# Fitting a nanobody to a Ruegeria STAS domain

How does a binder cover an oily patch while satisfying the serines, arginines and exposed backbone around it? That is the problem posed by this mostly helical site on a STAS domain-containing protein from Ruegeria.

Target sequence: MEINVIQHDGYAQLVVTGRIDSSTAPQFEGALIGQLDGATTSTLVDMTAVDFVSSAGLRVFLMGAKKVKGTAAQMILCAMNDNIRNVFKMSGFDRILSIADSLEDGVGQVSS

Starting nanobody: EVQLVESGGGLVQAGGSLRLSCVASGITISDALLAWYRQPPGNERDWVATIFDDIIIEADSVKGRFTVSRDNAKNTLYLQMNSLEPEDTATYYCWDRKYNIWGQGTLVTVSS

Co-folded model of the target and the binder:
């Protein structure tokens, strides 16, 4: 699993590649929570190249949602493939997380 | 063979309480991501709550009224439903993420 952070004017983009599973979730947690902690700008989690998310990965997303709750900053997930999108839908996570269909839609949401 | 069997449905007056059970076989519920869904008459299945590890997430419509729990010794998932309303009338299903299987459902009817 690779994580690249791209700082933009007004938001950060976390580009995640590969699998978010029990062996990689600690690395993902460190990167995501580290970016969100004390953040004054929004974070876009780019999932274009993510091919798997386990229950351990879902936990990290919930921790991120908690971090931004009640702040001016947003955490938005975007560009999930169909398999990942179905997991989030069937597990109810799409009802409690901010999710955009594409990278472009996600950028629109964090810039508004 | 993985199976989920719901029970505990029935007729209850508005304001009443009911506890549903989902007995699992072929999986260990302590390691599973499980969800409760409901299908009101003439409508699609709608997400109610999800449990995995020590995390529970609930739909806004049932938050504060429904409680999800599990008994690992009995390999059983529970849905405690309090302050029931006629709008809670539905067939209730449990769902397992790993195998993408559903139980056969248990009917809950809430009369005014």

The structures and binding effects here, however plausible, are computed predictions rather than measurements. Numbering runs sequentially along each chain, not by an antibody scheme. Each candidate makes two edits to the current lead, the best binder so far.

## CDR2 and its neighboring loops

True or false: L33I with R97T weakens the starting nanobody's predicted binding? True, and greatly. In CDR3, Arg97 hydrogen-bonds to target Ser55 and the Val53 backbone, whereas the shorter threonine hardly reaches the surface. Ile33 in CDR1 gains target Phe93, but two salt bridges disappear elsewhere.

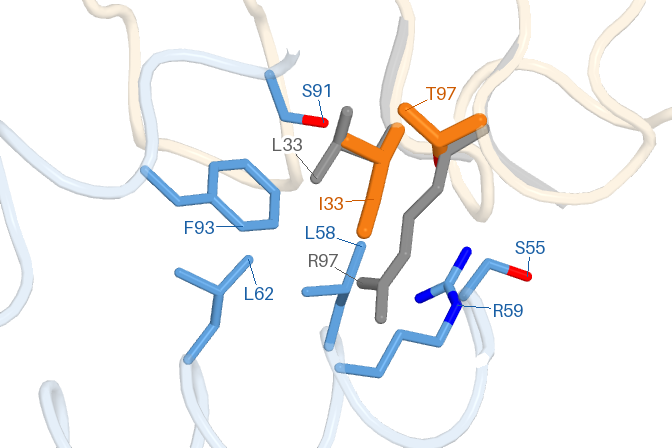
L33I and R97T near target Ser55 and Phe93, with old side chains gray, new ones orange and target residues blue. Dashes in these pictures mark polar contacts in a single prediction; the discussion ignores those that don't recur across predictions.

Is F52L with I57L better, worse or a tie? Far worse, by prediction. In CDR2, Phe52 lies against target Ser55, Leu58, Leu62 and Phe93, while Leu52 keeps only the serine. Position 57 retains its partners, so lost hydrophobic coverage may be the cost.

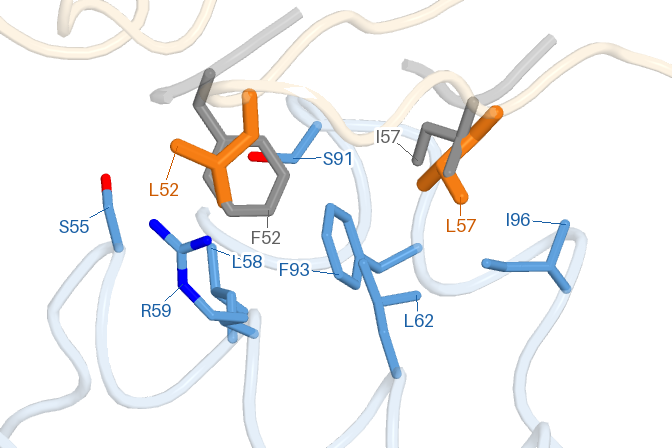
F52L and I57L near target Ser55, Leu62 and Phe93.

Is I55F with K98D worth making? Probably: a gain is predicted, and this becomes the current lead. Phe55 in CDR2 keeps target Leu62 and trades Arg59 for Phe93, a natural partner for a ring. In CDR3, Asp98 hydrogen-bonds to target Ser55, where lysine has no lasting contact. Either edit could help.

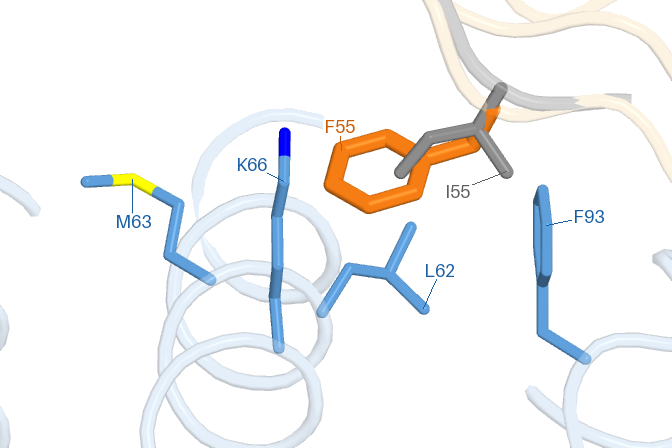
I55F near target Leu62 and Phe93.

Does F52D with I57L improve binding, or is it a liability? It is a severe predicted liability. The model cannot place this candidate reliably, so its contacts are unknown. Both original residues touch target Phe93, plausibly a poor neighbor for a charged aspartate.

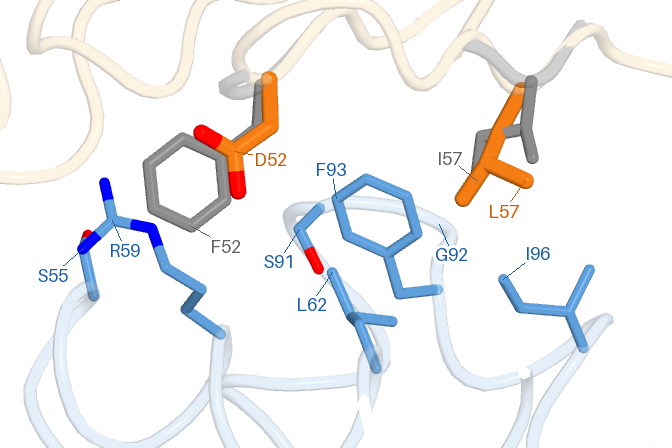
F52D and I57L laid onto the earlier pose, near target Arg59 and Phe93.

Which binds more tightly, the candidate with F52T and F55M or the current lead? The lead, by a wide predicted margin. Thr52 hydrogen-bonds to target Arg59, and Met55 reaches target Leu62 and Lys66. Both positions let go of target Phe93, which may outweigh those contacts.

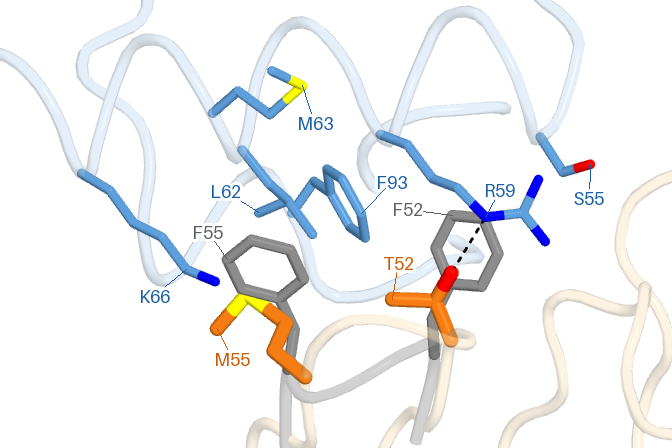
F52T and F55M near target Arg59, Leu62 and Phe93.

True or false: F52L with I56T weakens binding? False; predicted binding improves, and both edits carry forward. Leu52 gives up target Ser55 but holds Arg59 and Phe93, while binder position 56 has no stable contact before or after. The CDR1 backbone gains hydrogen bonds to target Arg59 and Ser55, perhaps because leucine leaves more room. Given its earlier showing, F52L seems to depend on its company.

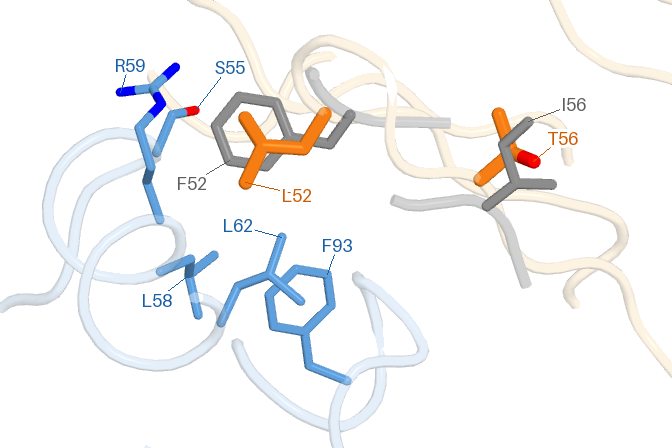
F52L and I56T near target Arg59 and Phe93.

## Around target Met90 and Ser91

Better, worse or a tie for T50H with W95L? Much worse in the model. His50 in CDR2 preserves threonine's hydrogen bond to the target Ser91 backbone. In CDR3, however, Leu95 loses tryptophan's contacts with target Met90 and Ser91, suggesting that the broad ring matters.

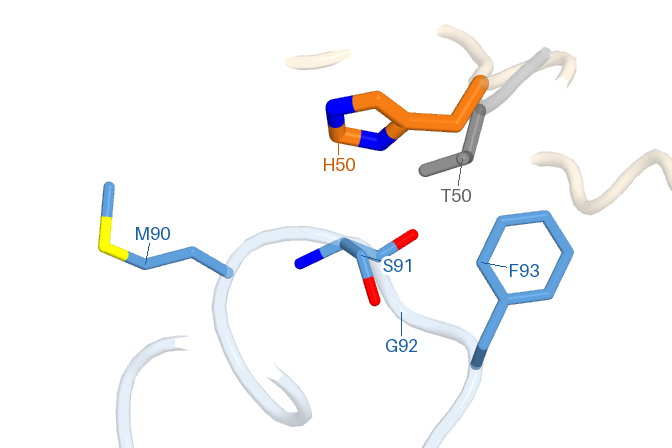
T50H near target Ser91 and Phe93.

Are A32V and A35L worth adding to CDR1? Probably not; predicted binding falls steeply. Both alanines only graze the target, as does Val32. Leu35 reaches target Ser91, but CDR1 loses its backbone hydrogen bonds, possibly because the added bulk shifts the loop.

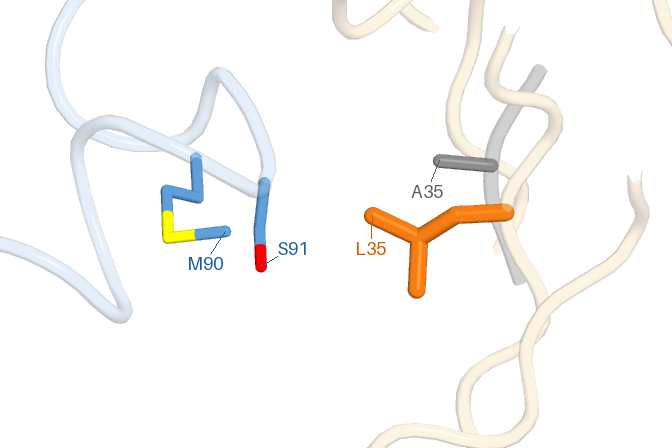
A35L near target Met90 and Ser91.

## The loops facing target Ser55 and Phe93

Does S30R with R97L help or hurt? It helps predicted binding, and this candidate becomes the current lead. Leu97 gives up arginine's hydrogen bond to target Val53 and contact with Leu58, settling against target Ser54, Ser55 and Val87. A compact nonpolar group may fit better here. Position 30 in CDR1 stays out of steady contact, though its contribution cannot be excluded.

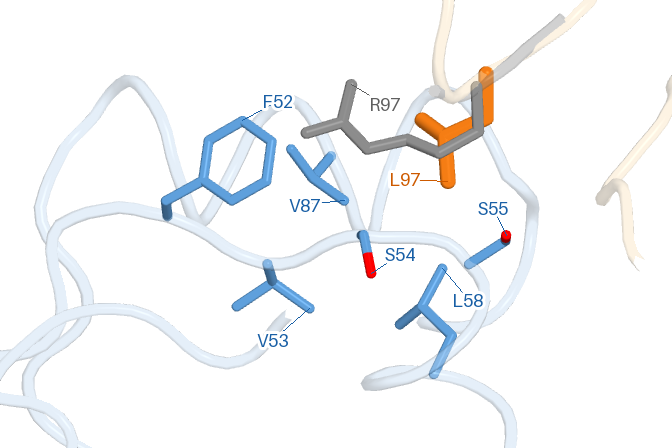
R97L near target Ser54, Ser55 and Val87.

Which holds tighter, the I57W and D98Y candidate or the current lead? The lead is predicted to. Trp57 adds hydrogen bonds to the target backbone at Ser91 and Gly92, but three other binder residues lose target Phe93. Tyr98 also forfeits aspartate's bonds to target Ser55.

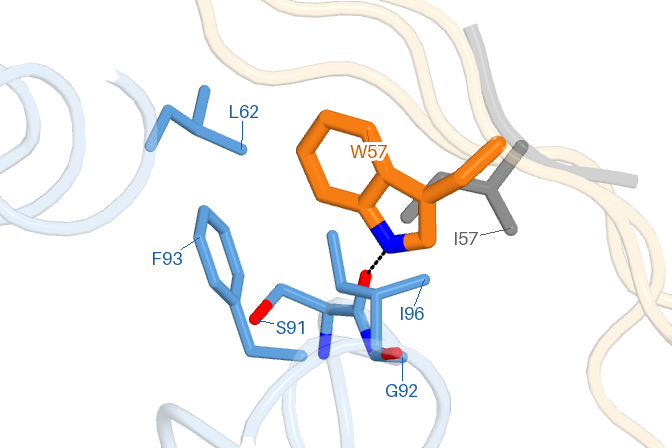
I57W near target Ser91, Gly92 and Phe93.

True or false: T50L with D98N binds less well than the current lead? True, with a large predicted drop. Leu50 touches target Gly92 and Phe93 but lacks the hydroxyl that bonds to the target Ser91 backbone. Asn98 still bonds to target Ser55, so the missing hydroxyl or missing charge may be responsible.

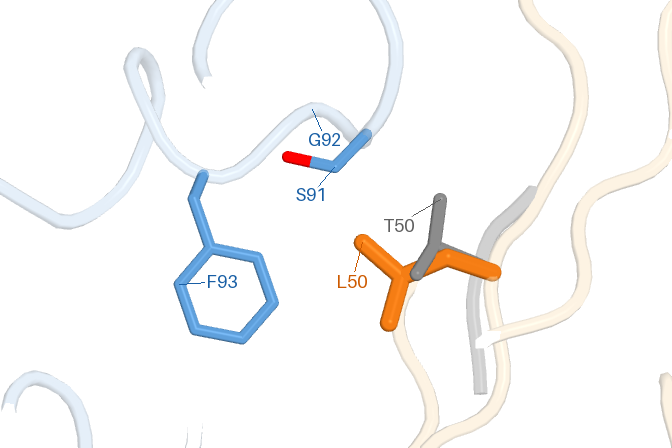
T50L near target Ser91, Gly92 and Phe93.

How would you tag D53P with F55I: better, worse or tie? Worse, as computed. In CDR2, proline cannot keep Asp53's salt bridge to target Arg59, and Ile55 retains target Leu62 but loses Phe93 and Ile96. New salt bridges elsewhere apparently fail to compensate.

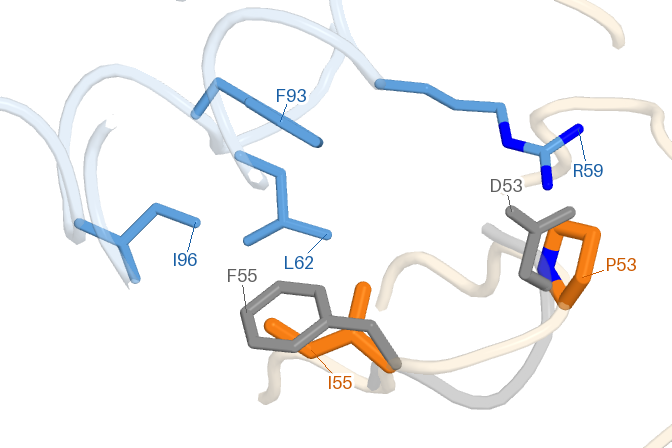
D53P and F55I near target Arg59, Leu62 and Phe93.

Is I57Q with D98E worthwhile? Probably not; a large loss is expected. Unlike isoleucine, polar Gln57 misses target Phe93. Glu98 keeps aspartate's charge but loses its hydrogen bonds to target Ser55, hinting that length matters there.

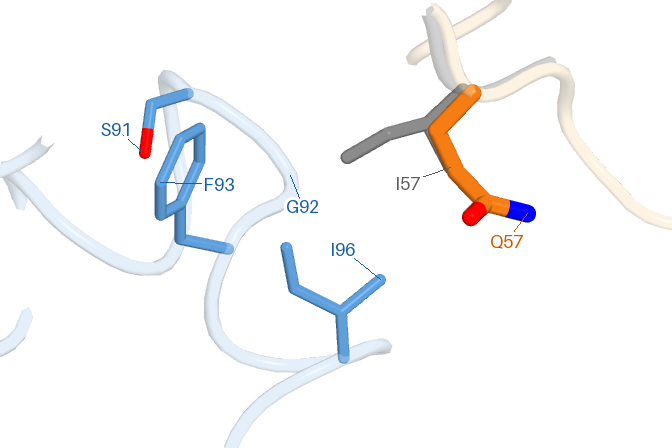
I57Q near target Phe93 and Ile96.

## Along target Leu58, Arg59 and Leu62

Is L33I with L52Y an improvement or a liability? A major liability, the model says. Ile33 exchanges target Ser91 for Ser55 and Leu58, while Tyr52 leaves target Leu58 and Arg59 for Leu62. Binder Phe55 loses its hydrophobic partners, perhaps crowded out by the tyrosine.

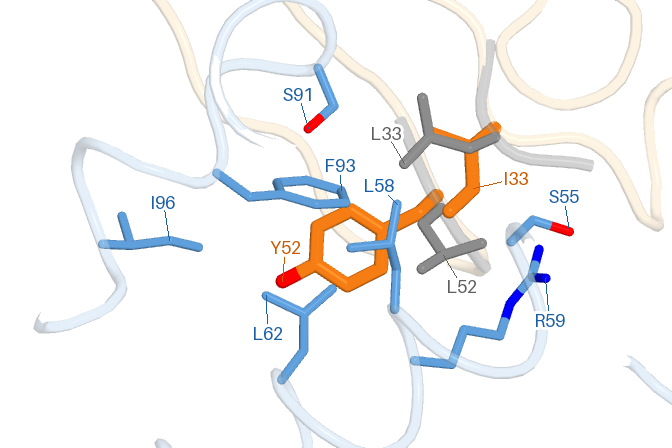
L33I and L52Y near target Leu58, Leu62 and Phe93.

Compare F55V plus L97H with the current lead: which binds better? The lead, by far, in the prediction. His97 adds target Leu58 and a bond to the target Val53 backbone, yet small Val55 loses target Phe93 and Ile96. Either lost coverage or histidine's polarity could be costly.

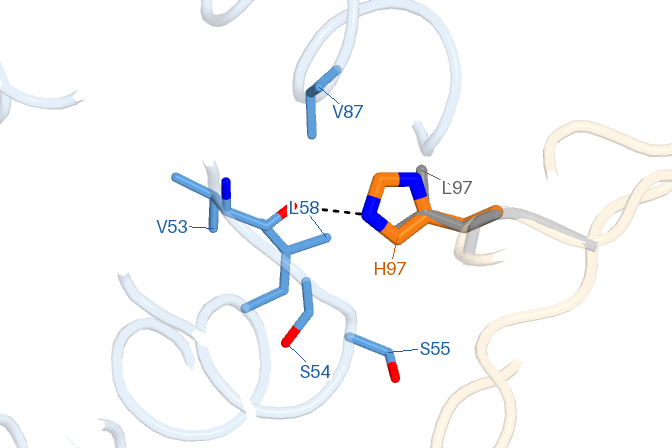
L97H near target Val53, Leu58 and Val87.

True or false: L52F with F55I weakens binding? False; predicted binding is about the same, and the current lead stays. Ile55 again loses target Phe93 and Ile96, while Phe52 keeps leucine's partners and adds target Ser55. A ring at one position may offset its removal from the other.

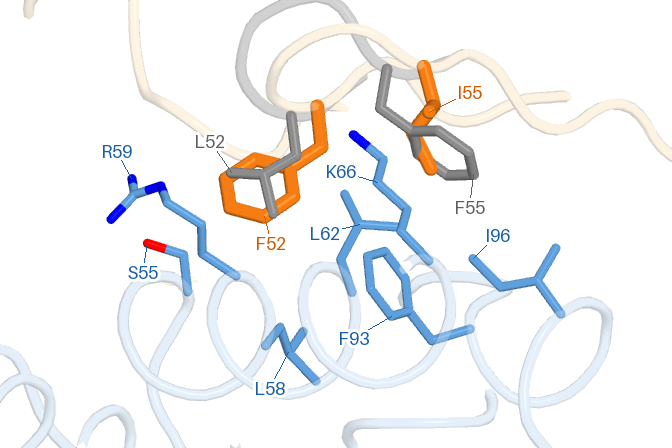
L52F and F55I near target Ser55, Leu62 and Phe93.

Does L52T with L97Y rate better, worse or a tie? Worse, by prediction. Tyr97 spreads further than leucine, adding target Val53, Leu58 and Ser91. Thr52 hydrogen-bonds to target Arg59 but leaves Leu58, and binder Phe55 loses target Phe93. A wider footprint need not mean a better fit.

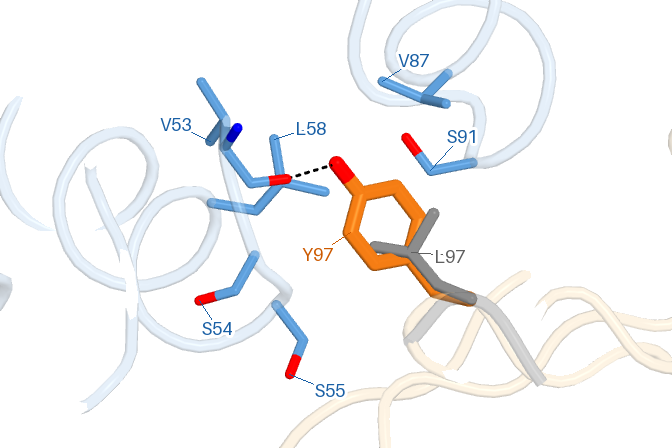
L97Y near target Val53, Leu58 and Ser91.

Would D53K with L97A pay off? Probably not; modelled binding drops sharply. Lys53 replaces a salt bridge with like charges side by side at target Arg59. Ala97 appears too short to reach leucine's partners, target Ser54, Ser55 and Val87.

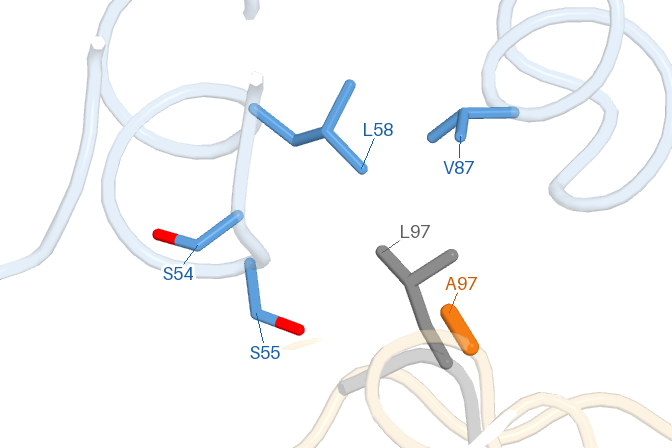
L97A near target Ser54, Ser55 and Val87.

Does D53H with F55Y improve binding or harm it? Neither; the prediction is about level, so the current lead stands. His53 rests against target Arg59 without the salt bridge, and Tyr55 keeps target Leu62 and Phe93 while losing Ile96. The bridge therefore looks dispensable in this setting.

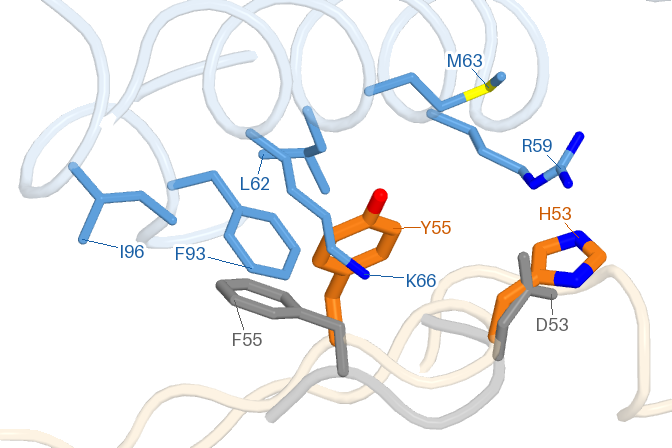
D53H and F55Y near target Arg59, Leu62 and Phe93.

## The whole interface

The best design carries S30R, F52L, I55F, I56T, R97L and K98D, and is predicted to bind far better than the starting nanobody.

Final sequence: EVQLVESGGGLVQAGGSLRLSCVASGITIRDALLAWYRQPPGNERDWVATILDDFTIEADSVKGRFTVSRDNAKNTLYLQMNSLEPEDTATYYCWDLDYNIWGQGTLVTVSS

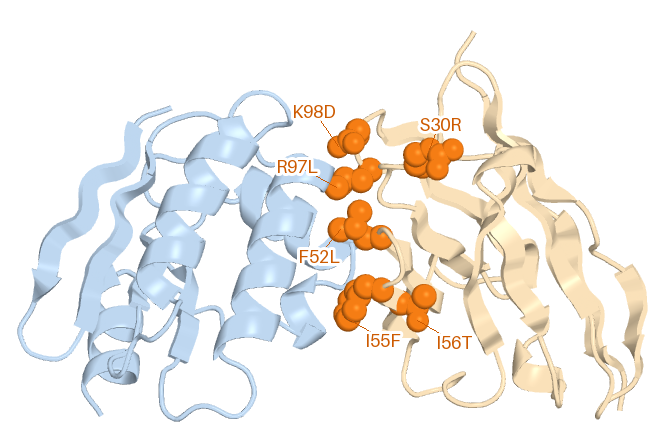
The final complex, with the target pale blue, the binder pale orange and changed side chains as orange spheres.

What does this target want from a binder? The predictions favor hydrophobic side chains at binder positions 33, 52, 55 and 57, gathered around target Phe93, with a ring at 55 or phenylalanine at 52. They favor Leu97 against target Val87, and short polar groups where hydrogen bonds are available: Thr50 for the target Ser91 backbone and Asp98 for target Ser55. Binder Tyr37, Trp95 and Trp102 surround target Met90, while binder Trp47 covers target Gly92 and Arg95.

The predictions disfavor polar residues at binder position 52, a positive charge at 53, very small side chains at 97, longer ones at 98, and extra bulk at 35 or 50. Because the edits come in pairs, each of these preferences remains an inference.